Side-chain swaps in a minibinder for a PilZ domain protein

The target is a bacterial PilZ domain-containing protein, possibly one domain of a longer chain.

Target sequence: MNLFSRERRRKERRQRMATVVFTVQSGRDPSRVSSPVTGVVRDLSTLGMSVITPKIAPDGIHVMYDTLMTTRNRVDATVFVEGDPPVHVTGRVVWFRGAEEPKGSYVFGMQFDQPTAEFEEGLNLK

The binder is a 66-residue miniprotein with two helices joined by a loop.

Starting binder: NEEAIARVIEMMIQETESFLRHMRFYRDRARSGNWTDDDRQAVKSALSDYREDMDILIAALRRLLQ

Predicted structure:
Amino acid sequence: MNLFSRERRRKERRQRMATVVFTVQSGRDPSRVSSPVTGVVRDLSTLGMSVITPKIAPDGIHVMYDTLMTTRNRVDATVFVEGDPPVHVTGRVVWFRGAEEPKGSYVFGMQFDQPTAEFEEGLNLK
Amino acid sequence: NEEAIARVIEMMIQETESFLRHMRFYRDRARSGNWTDDDRQAVKSALSDYREDMDILIAALRRLLQ
Repeated sequence: MNLFSRERRRKERRQRMATVVFTVQSGRDPSRVSSPVTGVVRDLSTLGMSVITPKIAPDGIHVMYDTLMTTRNRVDATVFVEGDPPVHVTGRVVWFRGAEEPKGSYVFGMQFDQPTAEFEEGLNLK
Repeated sequence: NEEAIARVIEMMIQETESFLRHMRFYRDRARSGNWTDDDRQAVKSALSDYREDMDILIAALRRLLQ
């Protein structure tokens, strides 16, 4: 198996249709939890995911807050992979940027607090 | 108590770097025509967080400097 074949298989597995519903909890004030936001999962692995979202700061709680003064904001998410049961994950956002499509949207990457085995083995485990 | 002073300054540096990263992002969104109401809310939140954190750090540093 050559490098391009291996890379293509990994991208195809990550490109399965998946959506996510997430909330953001403030690290500064854990009683503040955002309304849920629906996004599209762009990349997914056992260690994390990237999400295209219409909002980067739902209810004024930014998905990423990375200073030493406060605990980072926490993302609680339910991931819906087509054909699989929903999977709940938690984690921290480690990067964000503007998304090209849809216009005005964002993309962020998050690390899961714990490895999520459900995402490594695919459809046969769900 | 130079170690304590250095720690507070490092925290101030991290706060400023985080704020700068966010402001650069929103500056670029405003220039590109991608500005949304979510961007506006995010900037307001970042301003509030930065001011609150820096007020705490400034007070702490002033006490250490006497």

The site includes target strand residues Phe96, Arg97, Gly98 and Tyr106, and loops carrying Arg28, Arg32, Lys55 to Met69, and Lys103 to Ser105. All structures and binding effects here are computed rather than measured, and may be mistaken. Swaps are always in the binder, and each variant is compared with the baseline, the best design so far.

Q: Describe the change in predicted affinity from G33E/D38I/D49W.

A: Predicted affinity falls sharply, and no reliable pose emerges. Loop residue Gly33 only grazes target Lys103. On the second helix, Asp38 hydrogen-bonds to the target's Ile56 and Ala57 backbone and to Tyr106, while Asp49 forms a salt bridge with target Arg28. Isoleucine cannot make those hydrogen bonds and tryptophan has no charge, but the blame cannot be divided.

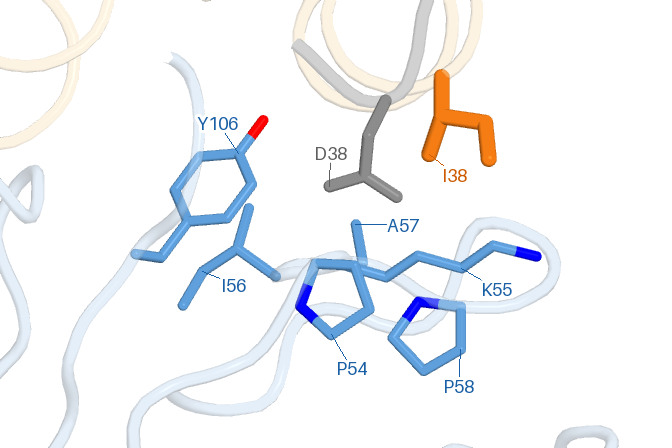
D38I laid onto the baseline pose near target Ile56, Ala57 and Tyr106, with the old side chain gray, the new one orange and the target blue. The close-ups each come from a single predicted structure, whose polar contacts are dashed; the text follows the consensus of the predictions, so the two can differ.

Q: A basic question: what does H22F/D38E/K44I do to affinity?

A: It reduces predicted affinity, leaving the pose uncertain. His22, on the first helix, rests against target His62 and Phe96, while Lys44 has no lasting contact. Glu38 keeps the charge but may be too long for aspartate's backbone bonds, though this variant cannot isolate that.

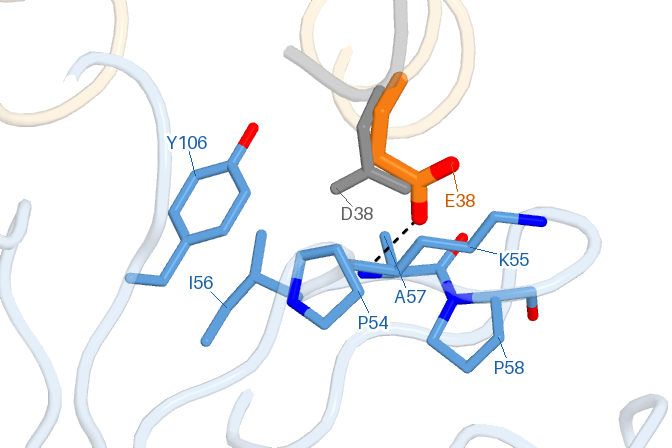
D38E beside target Lys55, Ile56, Ala57 and Tyr106.

Q: Suppose we introduce F25R. What happens to binding?

A: Predicted binding decreases, and the binder finds no dependable placement. Phe25, on the first helix, lies across target Phe96, Arg97, Gly98 and Tyr106. This strand surface probably suits a flat, nonpolar ring better than a flexible, charged side chain.

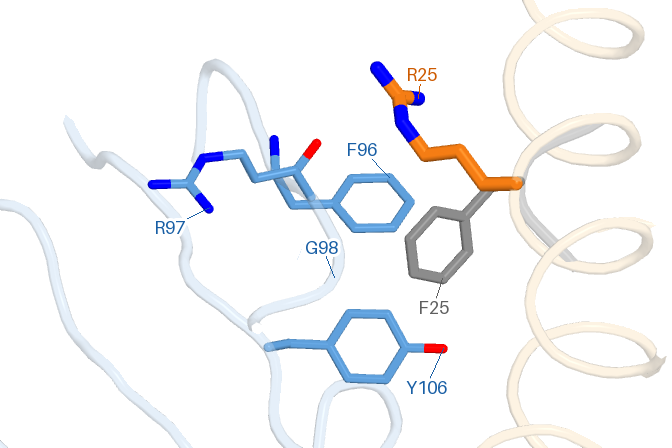
F25R with target Phe96, Arg97, Gly98 and Tyr106.

Q: True or false: E15Y would outperform the baseline.

A: False, it is predicted to underperform. Glu15, on the first helix, touches and hydrogen-bonds to target Thr67. Tyrosine lies against Thr67 and Leu68 and bonds to their backbone, but binder Gln14 loses target Leu68, and binder Asp53 loses its bond to target Tyr65. The ring may gain its contacts at its neighbours' expense.

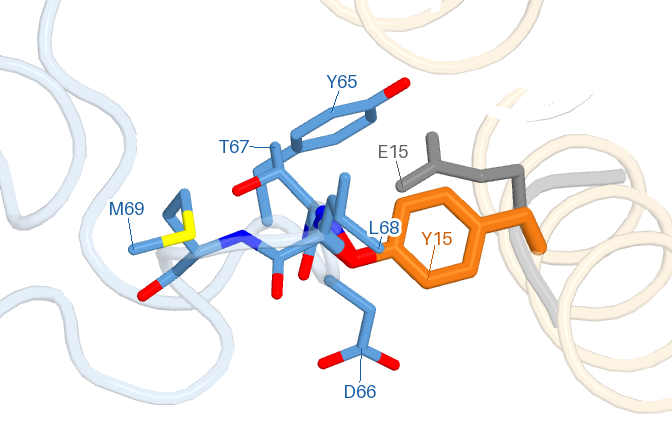
E15Y beside target Thr67 and Leu68.

Q: With E15N/R29W/D49E, would the binder hold on more firmly?

A: No, less firmly, by prediction. Asn15 loses the hydrogen bond to target Thr67. Trp29, late in the first helix, keeps contact with target Gly104 and Tyr106 and adds Gly98, but lacks arginine's bonds to the Gly104 and Ser105 backbone. Glu49 touches target Arg28 without the salt bridge, and binder Arg21 loses its bridge to target Asp66. Despite new contacts from binder His22, these polar losses may together explain the decline.

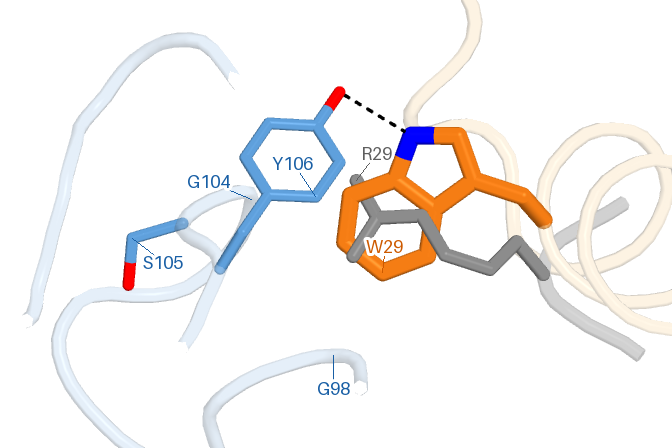
R29W with target Gly98, Gly104, Ser105 and Tyr106.

Q: If N34W were the only difference, would binding remain the same?

A: Yes, predicted binding is about the same. Both side chains at this loop position lean on target Lys103 and Gly104, so the larger ring finds no new partner. Binder Thr36 and Asp39 give up some contact, at no evident cost.

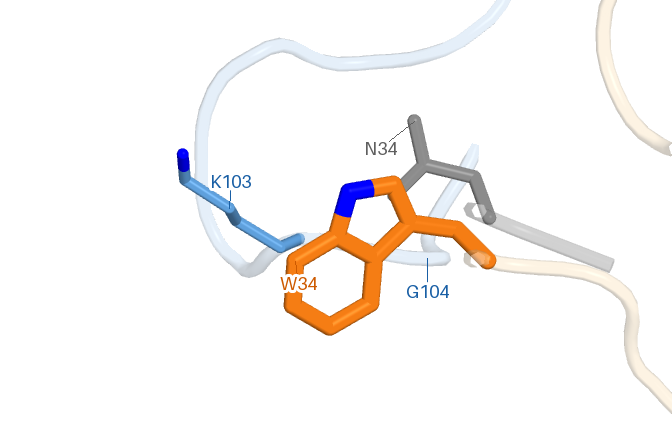
N34W beside target Lys103 and Gly104.

Q: How does predicted affinity change with Q14H?

A: Predicted affinity rises, and Q14H joins the baseline. Gln14, on the first helix, touches only target Leu68, whereas histidine spans Asp66, Thr67 and Leu68. Its compact, polar ring plausibly fits this partly polar loop better. Binder Ser18 shifts its bond to the target's Asp66 backbone, while binder Glu15 and Asp49 lose some packing.

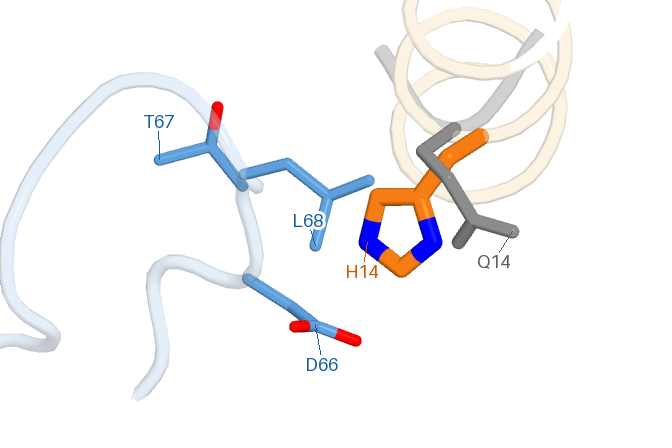
Q14H with target Asp66, Thr67 and Leu68.

Q: What does M11I/H22G/D49F do to affinity for the target?

A: It greatly reduces predicted affinity, and no trustworthy pose remains. Met11, on the first helix, meets target Leu68 and Met69, and isoleucine is shorter. Gly22 removes the side chain facing target His62 and Phe96 and may loosen the helix, while Phe49 cannot pair with the charge of target Arg28. Any of these could contribute.

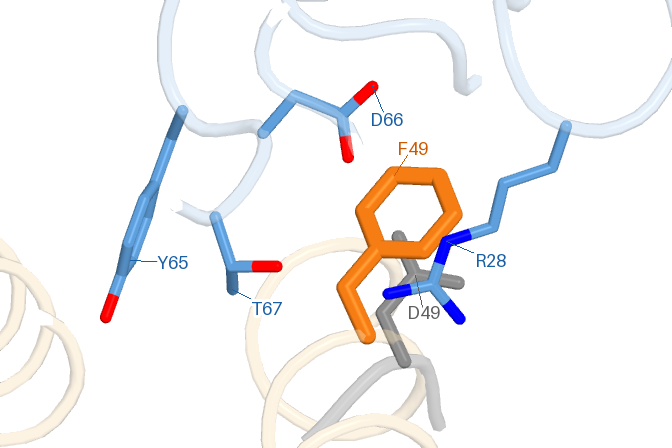
D49F near target Arg28 and Tyr65.

Q: Say we make D53L. What happens to binding?

A: Binding is expected to decrease. Asp53, on the second helix, forms a salt bridge with target Arg28, hydrogen-bonds to Tyr65 and touches Met69. Leucine keeps only the Met69 contact, and binder Glu15 also loses a bond to target Tyr65. The position appears to need its carboxylate.

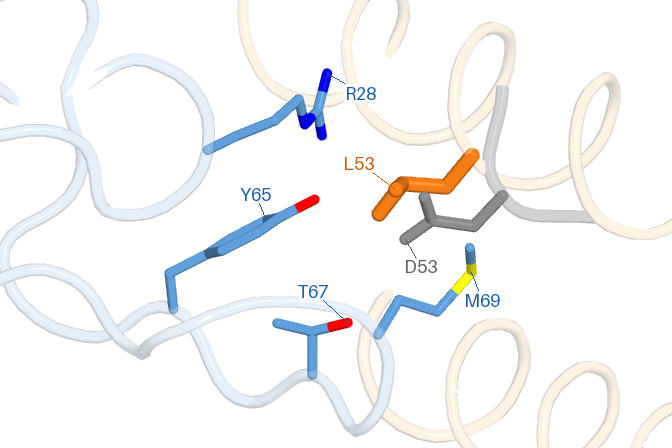
D53L with target Arg28, Tyr65 and Met69.

Q: True or false: F25P/Y26F/L57D would bind better than the baseline.

A: False, it is predicted to do far worse, with no settled pose. Proline removes the Phe25 ring and may kink the first helix. Phe26 lacks the hydroxyl that bonds to target His62, and Asp57 puts a charge where the second helix meets nonpolar target Met69. Each is a plausible cause.

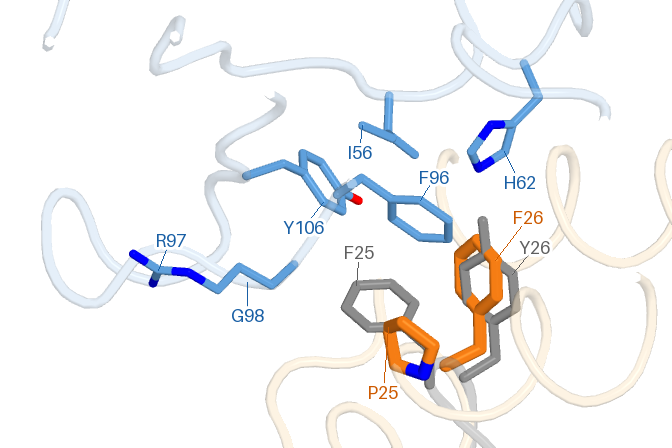
F25P and Y26F laid onto the baseline pose near target His62, Phe96 and Tyr106.

Q: Had we made D49Y, would the binder hold on more firmly?

A: Yes, more firmly in the model, and D49Y is kept. Tyrosine gives up the salt bridge and lies against target Arg28 and Tyr65. Binder His22 gains contact with target Tyr65, and binder Asp53 moves its hydrogen bond from Tyr65 to target Thr67. Aromatic packing seems to repay the lost charge. The earlier tryptophan and phenylalanine came with other swaps, so they did not rule out a ring here.

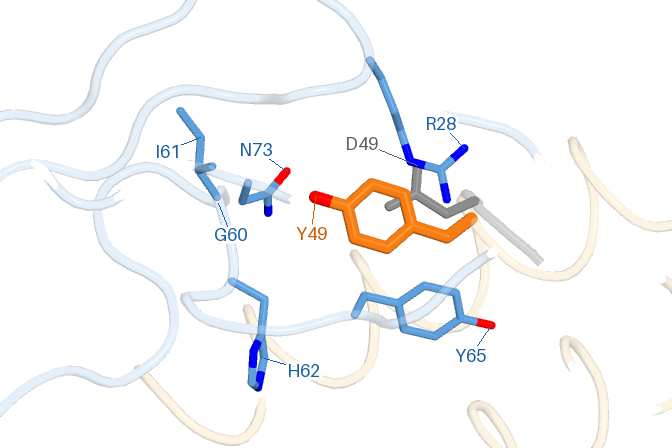
D49Y with target Arg28, His62 and Tyr65.

Q: If V8T were the only change, would binding remain the same?

A: Yes, essentially, as predicted. Neither side chain at this first-helix position keeps contact with the target. Binder Asp39 loses a backbone bond to target Tyr106, apparently without consequence.

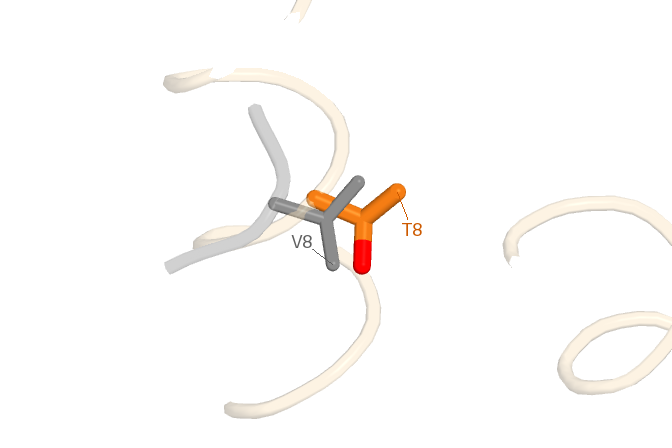
V8T, with no target residue close enough to draw.

Q: Describe the predicted effect of E15H/D38Y/L57F on affinity.

A: Predicted affinity falls steeply, and the pose becomes unreliable. The swaps put rings in place of Glu15, which bonds to target Tyr65 and Thr67; Asp38, which grips the target's Ile56 and Ala57 backbone; and Leu57, which touches target Met69. Crowding is possible, but its source is unresolved.

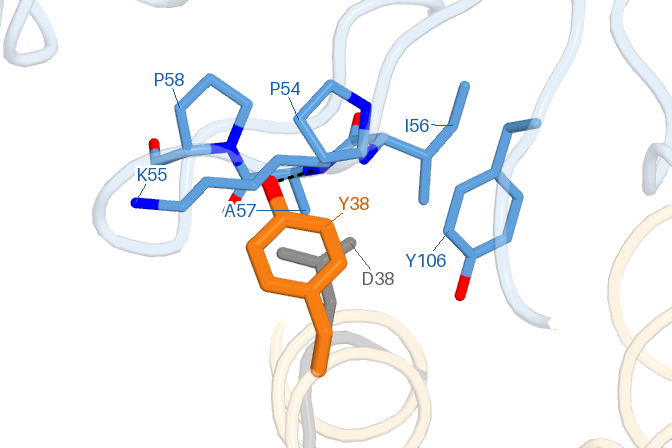
D38Y beside target Lys55, Ile56, Ala57 and Tyr106.

Q: What does N1M do to affinity?

A: It leaves predicted affinity about where it was. At the start of the binder chain, neither asparagine nor methionine holds a contact with the target.

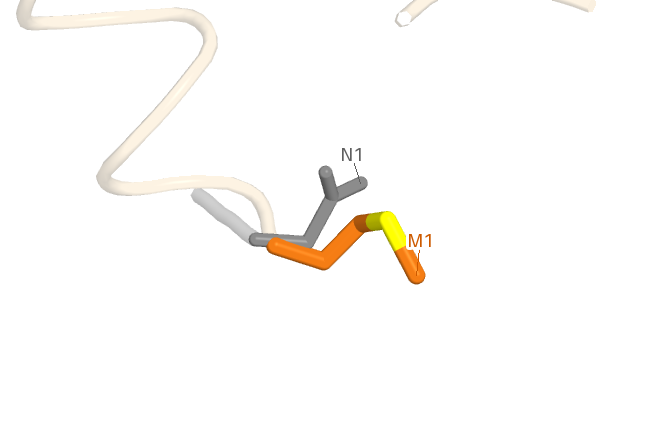
N1M, with no target residue near enough to show.

Q: Suppose we introduce E15D/H22N/Y49F. What happens to binding?

A: Predicted binding decreases greatly, with no convincing pose. Asp15 may fall short of target Tyr65 and Thr67. Asn22 removes a ring that touches target His62, Tyr65 and Phe96 and bonds to the Met64 backbone, while Phe49 drops the hydroxyl. The changes look modest, and their separate costs are unknown.

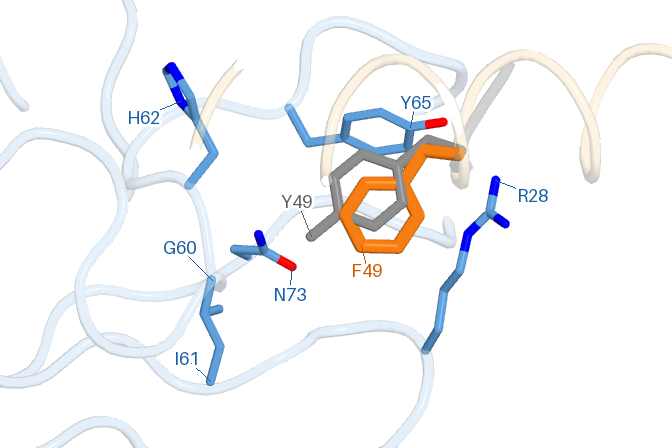
Y49F with target Arg28, His62 and Tyr65.

Q: True or false: N1M/M11V/H22L would outperform the baseline.

A: True, it is predicted to outperform it, and all three swaps carry forward. Met1 remains out of contact, and Val11 keeps target Leu68. Leu22 gives up target His62 and the Met64 bond but stays against Tyr65 and Phe96, whose rings may welcome a nonpolar neighbour. Binder Phe25 gains target Ile56 and binder Tyr49 bonds to target Arg32, though binder Glu15, Thr36 and Asp38 shed some contacts. N1M alone was neutral, so the gain probably comes from M11V, H22L or both.

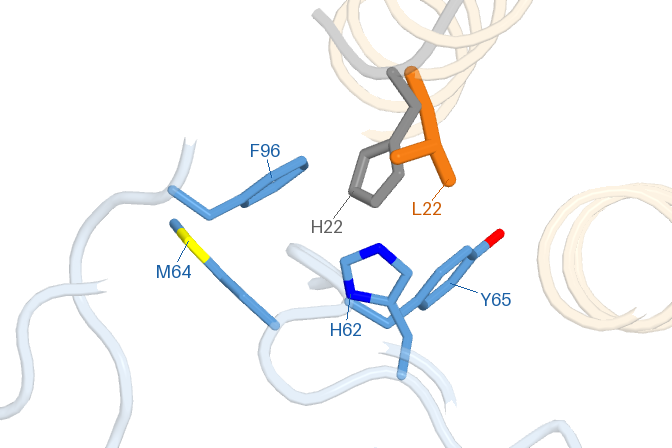
H22L with target His62, Met64, Tyr65 and Phe96.

Q: With R62Q, would the binder hold on more firmly?

A: No, about as firmly as before in the model. Near the end of the second helix, neither arginine nor glutamine engages the target, so the lost charge seems unimportant.

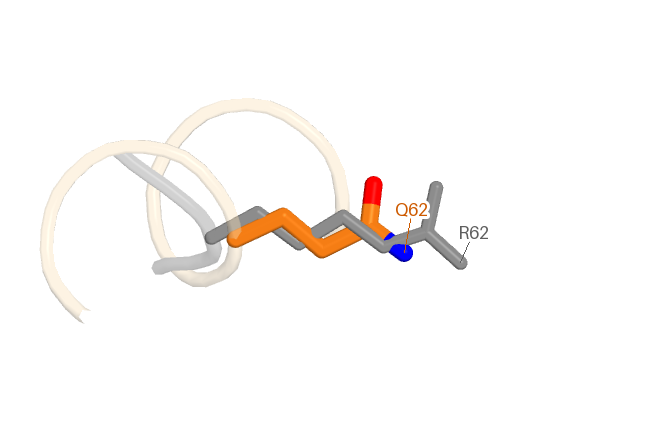
R62Q, with no target residue within drawing range.

The best design carries N1M/M11V/Q14H/H22L/D49Y. It is predicted to bind far better than the start, with a confidently modelled interface.

Final binder: MEEAIARVIEVMIHETESFLRLMRFYRDRARSGNWTDDDRQAVKSALSYYREDMDILIAALRRLLQ

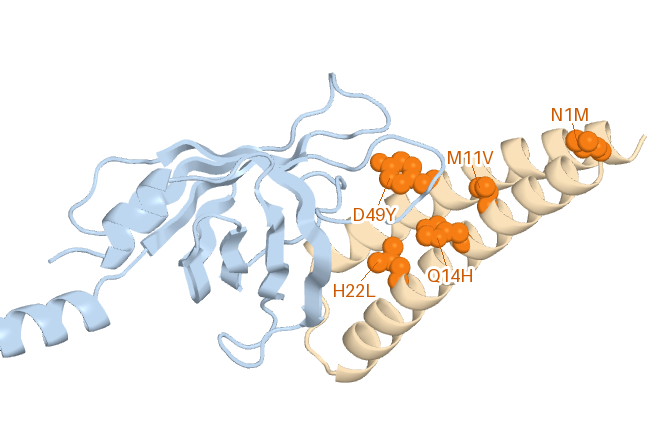
The whole final complex, with the target pale blue, the binder pale orange and the changed side chains as orange spheres.

On the binder's first helix, the predictions favor Phe25 over the target's Phe96 and Tyr106 surface, and His14 and Glu15 along its Asp66 to Leu68 loop. On the second, they favor Tyr49 against target Arg28 and Tyr65, with Asp53 supplying a negative charge for Arg28. Nonpolar Val11 and Leu22 are favored as a pair, facing target Leu68 and the Tyr65 and Phe96 rings respectively.

Binder Arg29 and Asp38 bond to the target's backbone and seem worth keeping, as do Tyr26 by target His62 and nonpolar Leu57 by target Met69, though none was changed alone. The predictions argue against arginine at binder position 25, tyrosine at 15 and leucine at 53, and less directly against proline or glycine within the first helix. The swaps tried alone at binder positions 1, 8, 34 and 62 make little predicted difference.